# Editing a minibinder against a DUF7661 domain-containing protein

The target, from a gammaproteobacterial DUF7661 domain-containing protein: MRLFFNVFGNKMSVERKGEEWLLYQESDTSIRRRVYDIYIPSDIDCDQLAQYLADMYHENATERFSSVEKIKP

The starting minibinder, 74 residues long: SKREAMALFRRLKSLFKEKGIDTSGLSRYEKNAYDLVKNYGAEEFSEIFDGIPAKKQANVIRNFRDLLRAVLAQ

Backbone model:
């Protein structure tokens, strides 16, 4: 299961693998990159991921991008 | 620096073995640091740290320092 997010203008994805959430930086031009500096606890539900990312990345908020939104792949 | 990051990581890991850690009062960034130390081994984290962008590496180190301060205050 992979979910895609617009994280304050930054396209990211979260993948469930076993009991882990894997966080990736997406790219239109290159291979996605695993993000390791943010850990997503295994007990965060799918419907909580956008808010969790918003909390962890809140410093990146701008007037143009003021929230984290789930998006299409 | 990486040397500082790994020293903090190992120090925190050792403290986690010595005593129970109360996570309920930790900030979101301190909880993130706790999870990194809890869920990775030192050799594994050494490799992971090299792959983190330099700007984010500074944040990781700061969060390890903050976590250490919080744990020692308990």
């Amino acid at each position: 299961m992979r979910l895609f997010f617009n994280v304050f203008g930054n396209k990211m994805s979260v993948e469930r693998k076993g009991e882990e959430w894997l966080l990736y930086q997406e790219s239109d031009t290159s291979i996605r990159r695993r993000v390791y500096d943010i850990y997503i606890p295994s007990d965060i539900d799918c419907d909580q991921l956008a808010q969790y990312l918003a909390d962890m990345y809140h410093e990146n908020a701008t007037e143009r991008f003021s929230s984290v939104e789930k998006i299409k792949p | 620096s990486k040397r500082e990051a790994m020293a903090l990581f190992r120090r925190l890991k050792s403290l986690f073995k010595e005593k129970g850690i109360d996570t309920s009062g930790l900030s979101r960034y301190e909880k993130n640091a706790y999870d990194l130390v809890k869920n990775y081994g030192a050799e594994e984290f050494s490799e992971i740290f090299d792959g983190i962008p330099a700007k984010k590496q500074a944040n990781v180190i700061r969060n390890f320092r903050d976590l250490l301060r919080a744990v020692l205050a308990q």

The site on the target combines a loop (Tyr36, Asp37, Ile38 and Tyr39) with a helical patch (Asp55, Met56 and His58). From the binder's helix 2, Arg28 and Tyr29 meet the patch, Asp35 and Asn39 meet target Tyr39, and Asn32 spans both regions. Binder Ile48, Ile52 and Lys56, running from helix 3 through a loop into helix 4, cover target Tyr36 and Asp37.

All structures and binding outcomes here are computed predictions, and none comes from an experiment.

## Trial 1

What's the verdict on p.Tyr29Leu + p.Leu36Glu + p.Lys56Ile? Unfavourable, with far weaker predicted binding. In the starting design, binder Tyr29 lies against target Met56 and His58 and hydrogen-bonds to the latter, while binder Lys56 rests on target Asp37. Leucine cannot make that bond, and the new glutamate may be repelled by Asp37. The variant has no reliable pose, so these reasons are inferences. The starting design remains the current lead.

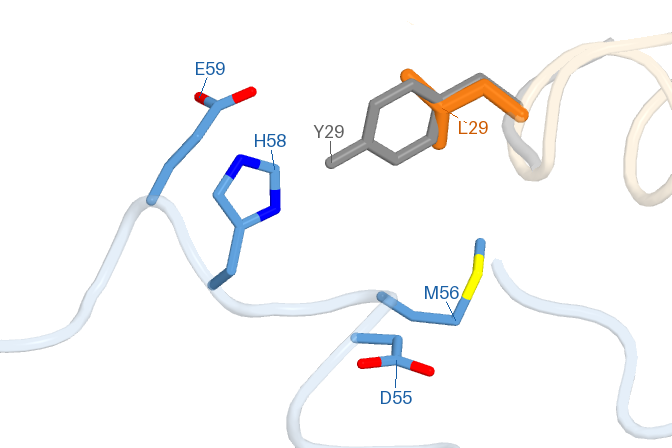
The p.Tyr29Leu edit is overlaid on the earlier pose, with the old side chain gray, the new one orange and target Asp55, Met56, His58 and Glu59 blue. In every panel, a dashed line is a polar contact in that particular model; only those that persist from model to model count as bonds in the text.

## Trial 2

Does p.Arg11Glu + p.Asn39His + p.Gly51Leu make the binder stickier? Yes, it is predicted to be much stickier, and it becomes the current lead. In binder helix 3, Gly51 has no steady contact, whereas Leu51 settles against target Tyr36, plausibly burying more of the ring. Binder His39 keeps asparagine's hydrogen bond and packing with target Tyr39, and position 11 stays out of contact. Elsewhere, binder Arg28 gains packing with target His58, and binder Tyr29 loses it with target Met56. The leucine is a tempting explanation, but its effect is not isolated.

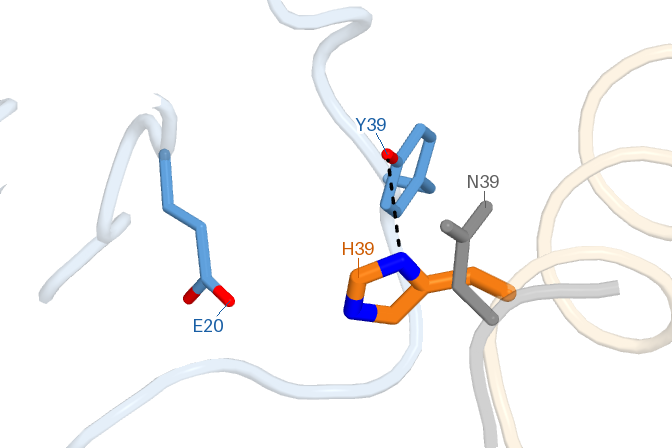
The p.Asn39His edit is shown with target Glu20 and Tyr39.

## Trial 3

What's p.Tyr29Lys + p.Asn32Gln + p.Glu47Lys + p.Lys56Arg likely to do to binding? It is predicted to diminish it greatly, so the current lead stays. Binder Lys29 and Arg56 form salt bridges with target Glu59 and Asp37 respectively, but position 29 lets go of target His58. Binder Asn32 hydrogen-bonds to the target backbone at Asp37 and Tyr39, whereas the longer glutamine bonds to it at Met56. Binder Arg28 also loses a bond to the target's Asp55 backbone, and binder Val60 leaves Asp37. Position 47 makes no steady contact either way. The new charge pairs apparently cannot repay these losses.

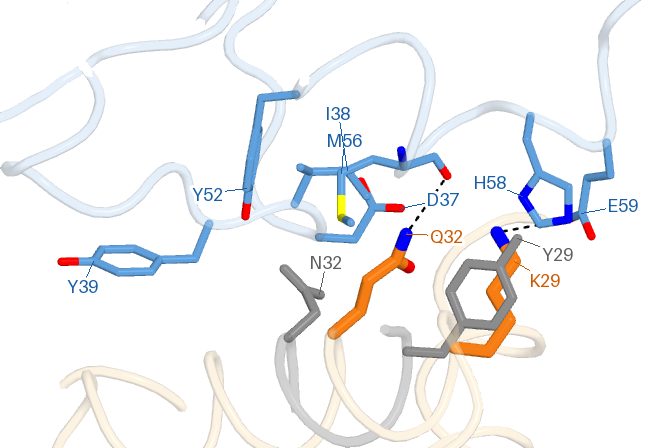
The edits p.Asn32Gln + p.Tyr29Lys appear with target Asp37, Tyr39, Met56, His58 and Glu59.

## Trial 4

Say p.Arg28Lys + p.Leu36Phe + p.Tyr40Leu + p.Leu51Ala goes into the binder: gain, loss or no real change? A large predicted loss, and the edits are dropped. In the current lead, Arg28 hydrogen-bonds to target His58 and the Asp55 backbone. Lysine keeps the charge but lacks arginine's flat, multi-donor tip, and alanine at binder position 51 is probably too short to cover target Tyr36. No dependable pose is available to check either idea.

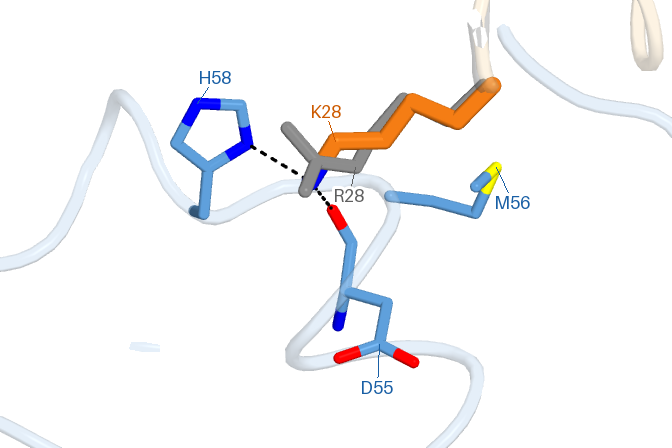
The p.Arg28Lys edit is drawn beside target Asp55, Met56 and His58.

## Trial 5

Should p.Arg28Asp + p.Tyr29Phe + p.Leu36Trp be avoided? Yes, computed binding drops steeply, and the variant's placement is uncertain. Aspartate would bring a negative charge near target Asp55, while phenylalanine lacks the hydroxyl that tyrosine can offer target His58. Tryptophan may also crowd the spot where binder Leu36 meets target Tyr39.

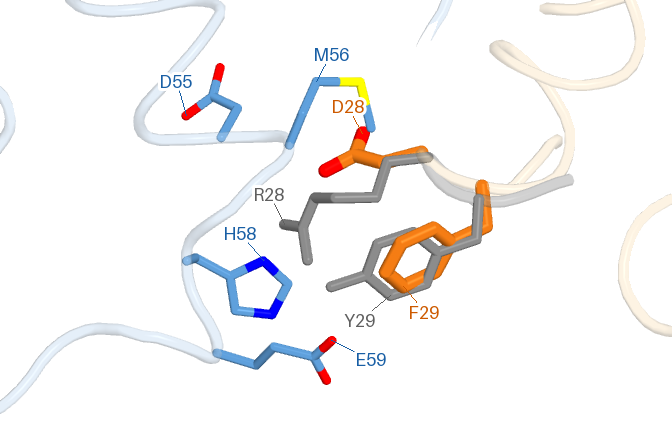
Target Asp55, Met56, His58 and Glu59 accompany p.Arg28Asp + p.Tyr29Phe.

## Trial 6

What's the verdict on p.Arg28Phe + p.Tyr29Met + p.Asn32Trp + p.Tyr40Ile? Unfavourable: modelled binding is far weaker than the current lead's, with no convincing pose. Binder Arg28, Tyr29 and Asn32 all hydrogen-bond to the target, and their replacements are largely nonpolar. Tryptophan is probably too bulky for asparagine's place between the target loop and Met56. Binder Tyr40 only grazes target Arg34 and Tyr36, so its share is unclear.

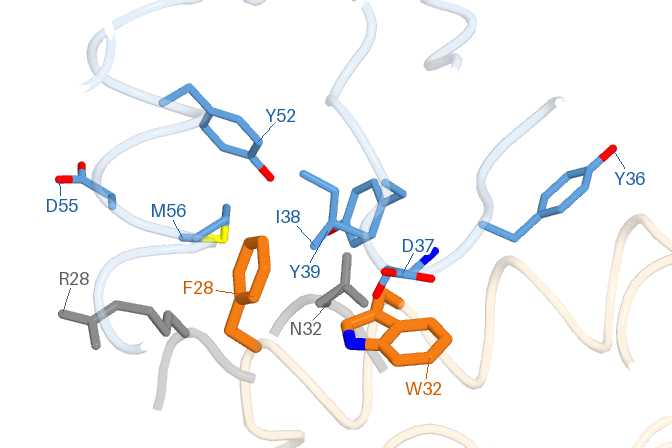
The edits p.Asn32Trp + p.Arg28Phe are shown with target Tyr36 to Tyr39, Tyr52, Asp55 and Met56.

## Trial 7

Does p.Tyr29Arg + p.Asp35Asn + p.Ile48Leu + p.Ile52Gln make the binder stickier? No, it is predicted to be much less sticky. In the current lead, Ile48 and Ile52 both press on target Tyr36, Asp35 touches target Tyr39, and Tyr29 bonds to target His58. A polar glutamine and a differently branched leucine could spoil the nonpolar fit around Tyr36, although the new contacts cannot be modelled reliably.

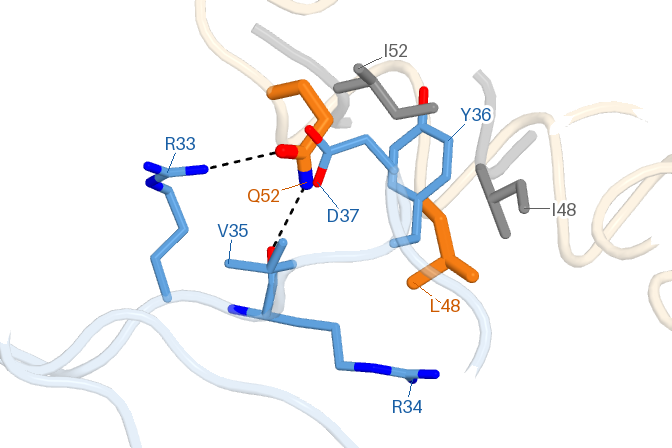
The edits p.Ile52Gln + p.Ile48Leu appear beside target Arg33 to Asp37.

## Trial 8

What's p.Arg28Gln + p.Tyr40Phe + p.Leu51Thr + p.Ile52His likely to do to binding? The expected result is a sharp decline, and no trustworthy pose emerges. Binder Leu51 and Ile52 give target Tyr36 a hydrocarbon surface, which threonine and histidine would make more polar. Glutamine at binder position 28 also removes a positive charge near target Asp55. Either change could contribute.

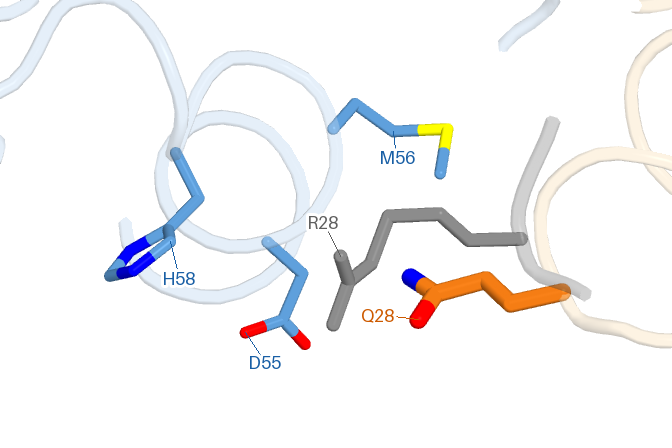
Target Asp55, Met56 and His58 are drawn around p.Arg28Gln.

## Trial 9

Suppose the binder carries p.Tyr29His + p.Ile48Met + p.Ile52Tyr: gain, loss or no real change? A heavy loss in computed binding, with the pose left unsettled. Histidine is shorter than binder Tyr29 and may not reach target His58. Flexible methionine and bulky tyrosine replace the compact isoleucines against target Tyr36, suggesting that shape may matter there as well as nonpolar character.

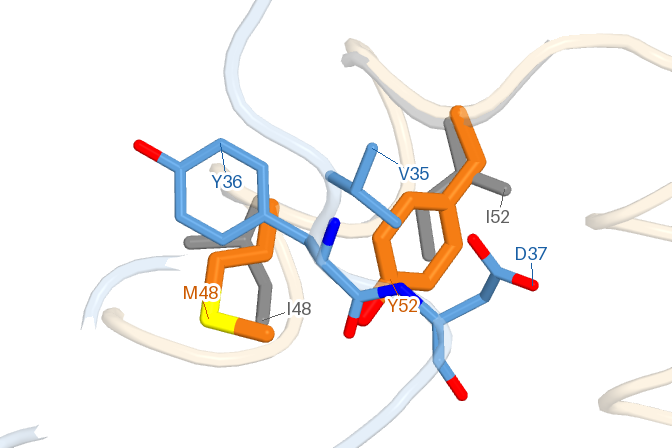
The edits p.Ile52Tyr + p.Ile48Met are laid onto the earlier pose beside target Val35, Tyr36 and Asp37.

## Trial 10

Should p.Arg28Asn + p.Leu36Ser + p.Pro53Glu + p.Lys56His be avoided? Yes, predicted binding falls far below the current lead's. Shorter side chains replace binder Arg28 at the target's helical patch, Leu36 at target Tyr39 and Lys56 at target Asp37. Binder Pro53 only brushes target Arg33, but losing its rigid ring could loosen the loop that carries binder Ile52. Without a credible pose, the cause stays open.

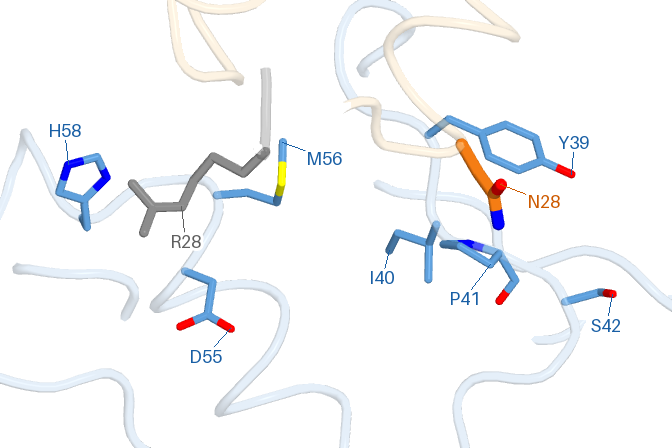
The p.Arg28Asn edit is superimposed on the earlier pose, with target residues including Asp55, Met56 and His58.

## Trial 11

What's the verdict on p.Asp35Lys + p.His39Tyr + p.Ile52Phe + p.Lys56Asp? Strongly unfavourable for predicted binding, and the variant cannot be placed with confidence. Reversing the charge of binder Lys56 would set one carboxylate against another at target Asp37. The other edits enlarge side chains that already touch target Tyr36 or Tyr39, so crowding may add to the repulsion.

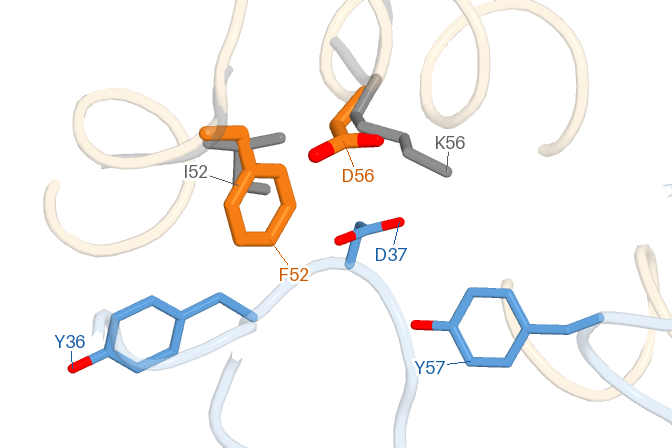
The edits p.Lys56Asp + p.Ile52Phe are overlaid on the earlier pose with target Tyr36, Asp37 and Tyr57.

## Trial 12

Does p.Lys17Glu + p.His39Arg + p.Ile61Leu + p.Ala70Glu make the binder stickier? Yes, stickier by prediction, and this variant becomes the current lead. Binder Arg39 gives up histidine's hydrogen bond to target Tyr39 but still lies against that residue, and its long, positive side chain reaches target Glu20 to form a salt bridge. Binder Tyr29 regains target Met56, while binder Arg28 stops packing against target His58. The bridge is a plausible source of the gain. The other edited positions have no steady target contact, but could act through overall charge or folding.

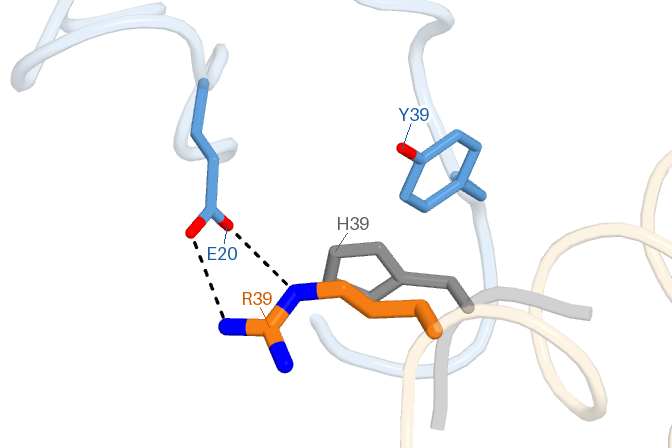
The p.His39Arg edit is shown with target Glu20 and Tyr39.

## Trial 13

What's p.Arg39His + p.Leu51Asn + p.Ile52Asn + p.Lys56Met likely to do to binding? It is expected to weaken it severely, and the pose is unreliable. Returning to histidine presumably forfeits the bridge to target Glu20. Polar asparagines are likely poor substitutes for the leucine and isoleucine covering target Tyr36, and methionine removes the positive charge beside target Asp37.

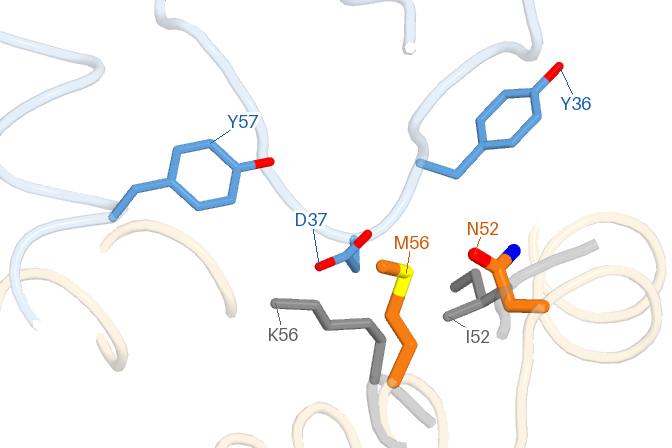
The edits p.Ile52Asn + p.Lys56Met are placed on the earlier pose near target Tyr36, Asp37 and Tyr57.

## Trial 14

Say p.Arg28Leu + p.Tyr29Phe + p.Ile52Leu + p.Lys56Val is built in: gain, loss or no real change? A large modelled loss, with no clear bound arrangement. Binder Arg28 and Tyr29 both touch target Met56 and hydrogen-bond to target His58. Leucine and phenylalanine might suit the methionine, but neither side chain can supply those bonds. The other two edits may disturb the fit around target Asp37.

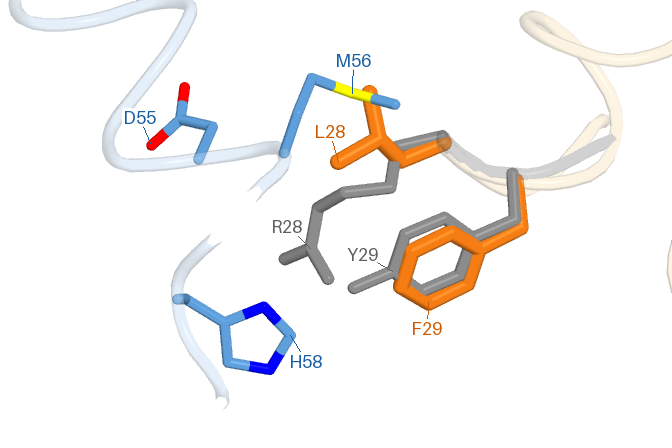
The edits p.Arg28Leu + p.Tyr29Phe are superimposed on the earlier pose with target Asp55, Met56 and His58.

## Trial 15

Should p.Tyr29Trp + p.Asn32Thr + p.Arg39Gln be avoided? Yes, binding is predicted to drop sharply. Threonine may be too short to reproduce binder Asn32's bonds to the target loop backbone, and neutral glutamine cannot form a salt bridge with target Glu20. Tryptophan would present a differently placed donor to target His58. The variant's own contacts are too uncertain to read.

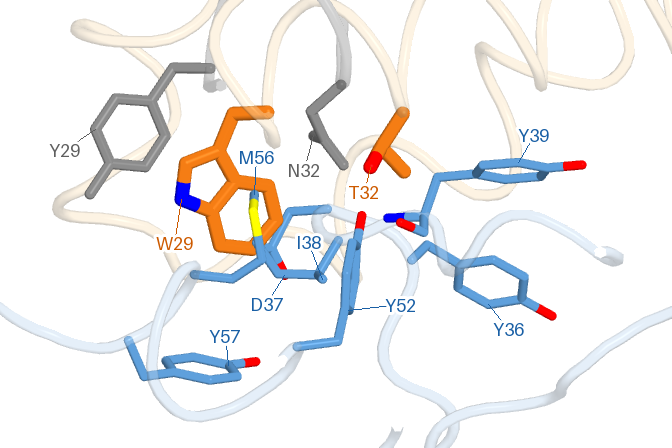
The edits p.Asn32Thr + p.Tyr29Trp are laid onto the earlier pose with target Tyr36 to Tyr39, Tyr52, Met56 and Tyr57.

## Trial 16

What's the verdict on p.Arg28Ile + p.Asp35Ser + p.Arg39Ala + p.Leu51Ile? Unfavourable, with far weaker computed binding than the current lead. Every new side chain still touches the target: Ile28 at Asp55 and Met56, Ser35 and Ala39 at Tyr39, and Ile51 at Tyr36. Gone, however, are position 28's hydrogen bond to target His58, the bridge to target Glu20 and binder Tyr29's contact with target Met56. Packing alone appears insufficient.

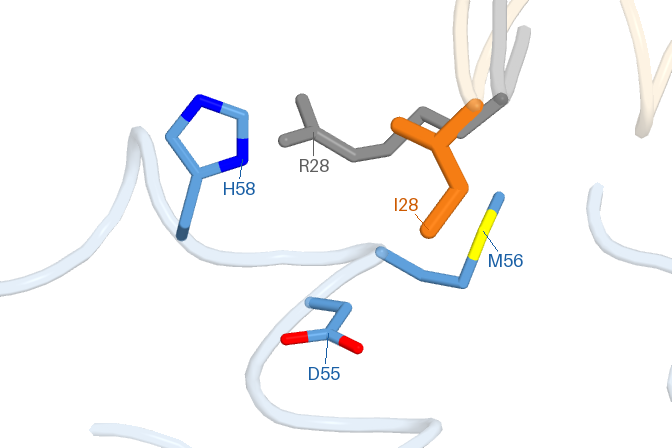
The p.Arg28Ile edit appears with target Asp55, Met56 and His58.

## Trial 17

Does p.Tyr29Arg + p.Arg39Asn + p.Ile52Met + p.Ala73Asn make the binder stickier? No, far less sticky in the prediction. Binder Arg29 bonds to the target's Met56 backbone and pairs with target Glu59, but leaves His58. Binder Asn39 trades the bridge to target Glu20 for a hydrogen bond to target Tyr39. Binder Met52 keeps isoleucine's partners, and position 73 has none.

Elsewhere, binder Tyr40 gains contact with target Tyr39, and binder Lys56 forms a salt bridge with target Asp37 as binder Val60 withdraws from it. As in trial 3, new salt bridges do not seem to offset the lost contacts.

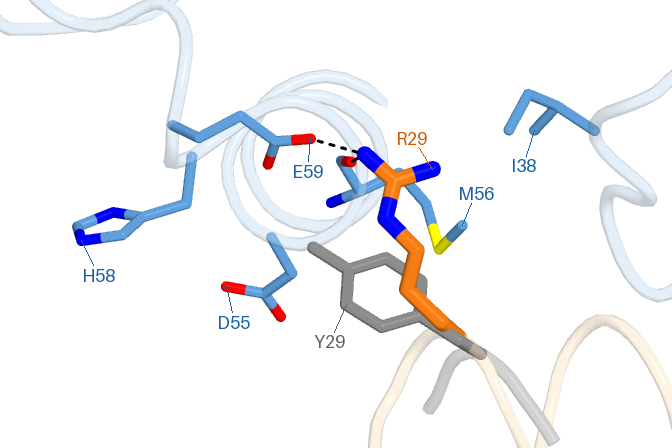
The p.Tyr29Arg edit is drawn with target Ile38, Asp55, Met56, His58 and Glu59.

## Trial 18

What's p.Tyr29Phe + p.Tyr40Leu + p.Ile52Val likely to do to binding? It is predicted to diminish it greatly, leaving no dependable pose. Binder position 29 loses only a hydroxyl, but presumably with it the bond to target His58. Valine trims a carbon from the contact with target Tyr36 and Asp37. Binder Tyr40 hardly meets the target, though it might support the binder's fold, so no single edit can be blamed.

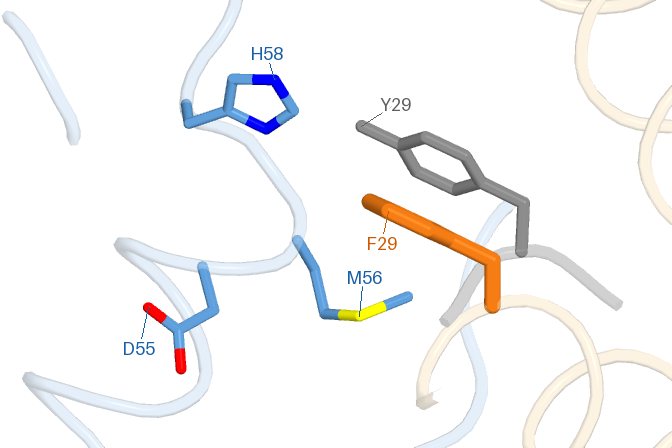
Target Asp55, Met56 and His58 are shown beside p.Tyr29Phe.

## Trial 19

Suppose the binder takes p.Arg28His + p.Asp35Pro + p.Tyr40Asn + p.Ile52Val: gain, loss or no real change? A large predicted loss, so the current lead stands. Binder Asp35 touches target Tyr39 from within helix 2, where proline could distort the backbone and displace neighbouring contacts. Histidine also lacks binder Arg28's reach toward target His58, and valine offers target Tyr36 less surface. The pose is too uncertain to separate these possibilities.

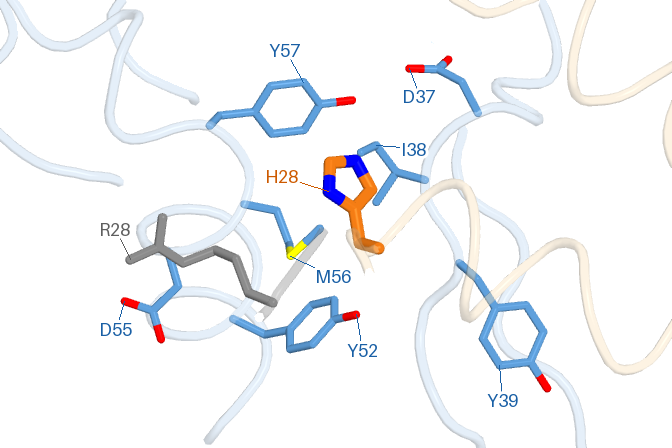
The p.Arg28His edit is overlaid on the earlier pose, with target residues including Tyr52, Asp55, Met56 and Tyr57.

## Which design comes out best?

The design from trial 12 does, with far better predicted binding than the start and a confidently modelled interface. It carries p.Arg11Glu + p.Lys17Glu + p.Asn39Arg + p.Gly51Leu + p.Ile61Leu + p.Ala70Glu.

Its sequence: SKREAMALFRELKSLFEEKGIDTSGLSRYEKNAYDLVKRYGAEEFSEIFDLIPAKKQANVLRNFRDLLREVLAQ

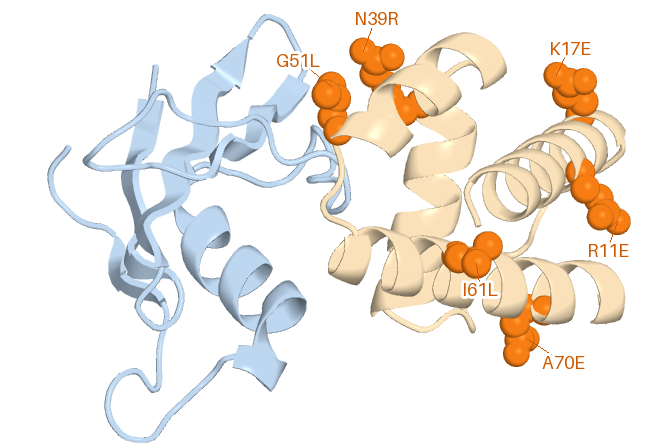
The whole final complex shows the target in pale blue and the binder in pale orange, with side chains that differ from the start as orange spheres.

## What does this target want from a binder?

The predictions favour precise polar contacts along binder helix 2. Arg28 and Tyr29 each combine packing against target Met56 with a hydrogen bond to target His58. A compact amide, binder Asn32, bonds to the target backbone at Asp37 and Tyr39 while fitting against Ile38 and Met56. Binder Asp35 and Arg39 rest on target Tyr39, and the arginine has the length and charge to pair with target Glu20.

Around target Tyr36, they favour branched nonpolar side chains, supplied by binder Ile48, Leu51 and Ile52. Next to these, target Asp37 is met by binder Ile52, Val60 and the positively charged Lys56.

They disfavour combinations that remove the hydrogen bonds to target His58, resize binder Asn32, or put polar or aromatic residues into the cluster around target Tyr36. Acidic residues facing target Asp37 or Asp55 look risky too, as does proline in binder helix 2. Because the edits come in groups, each preference is an inference, but the predictions consistently favour keeping the central polar contacts and building new ones at their edges.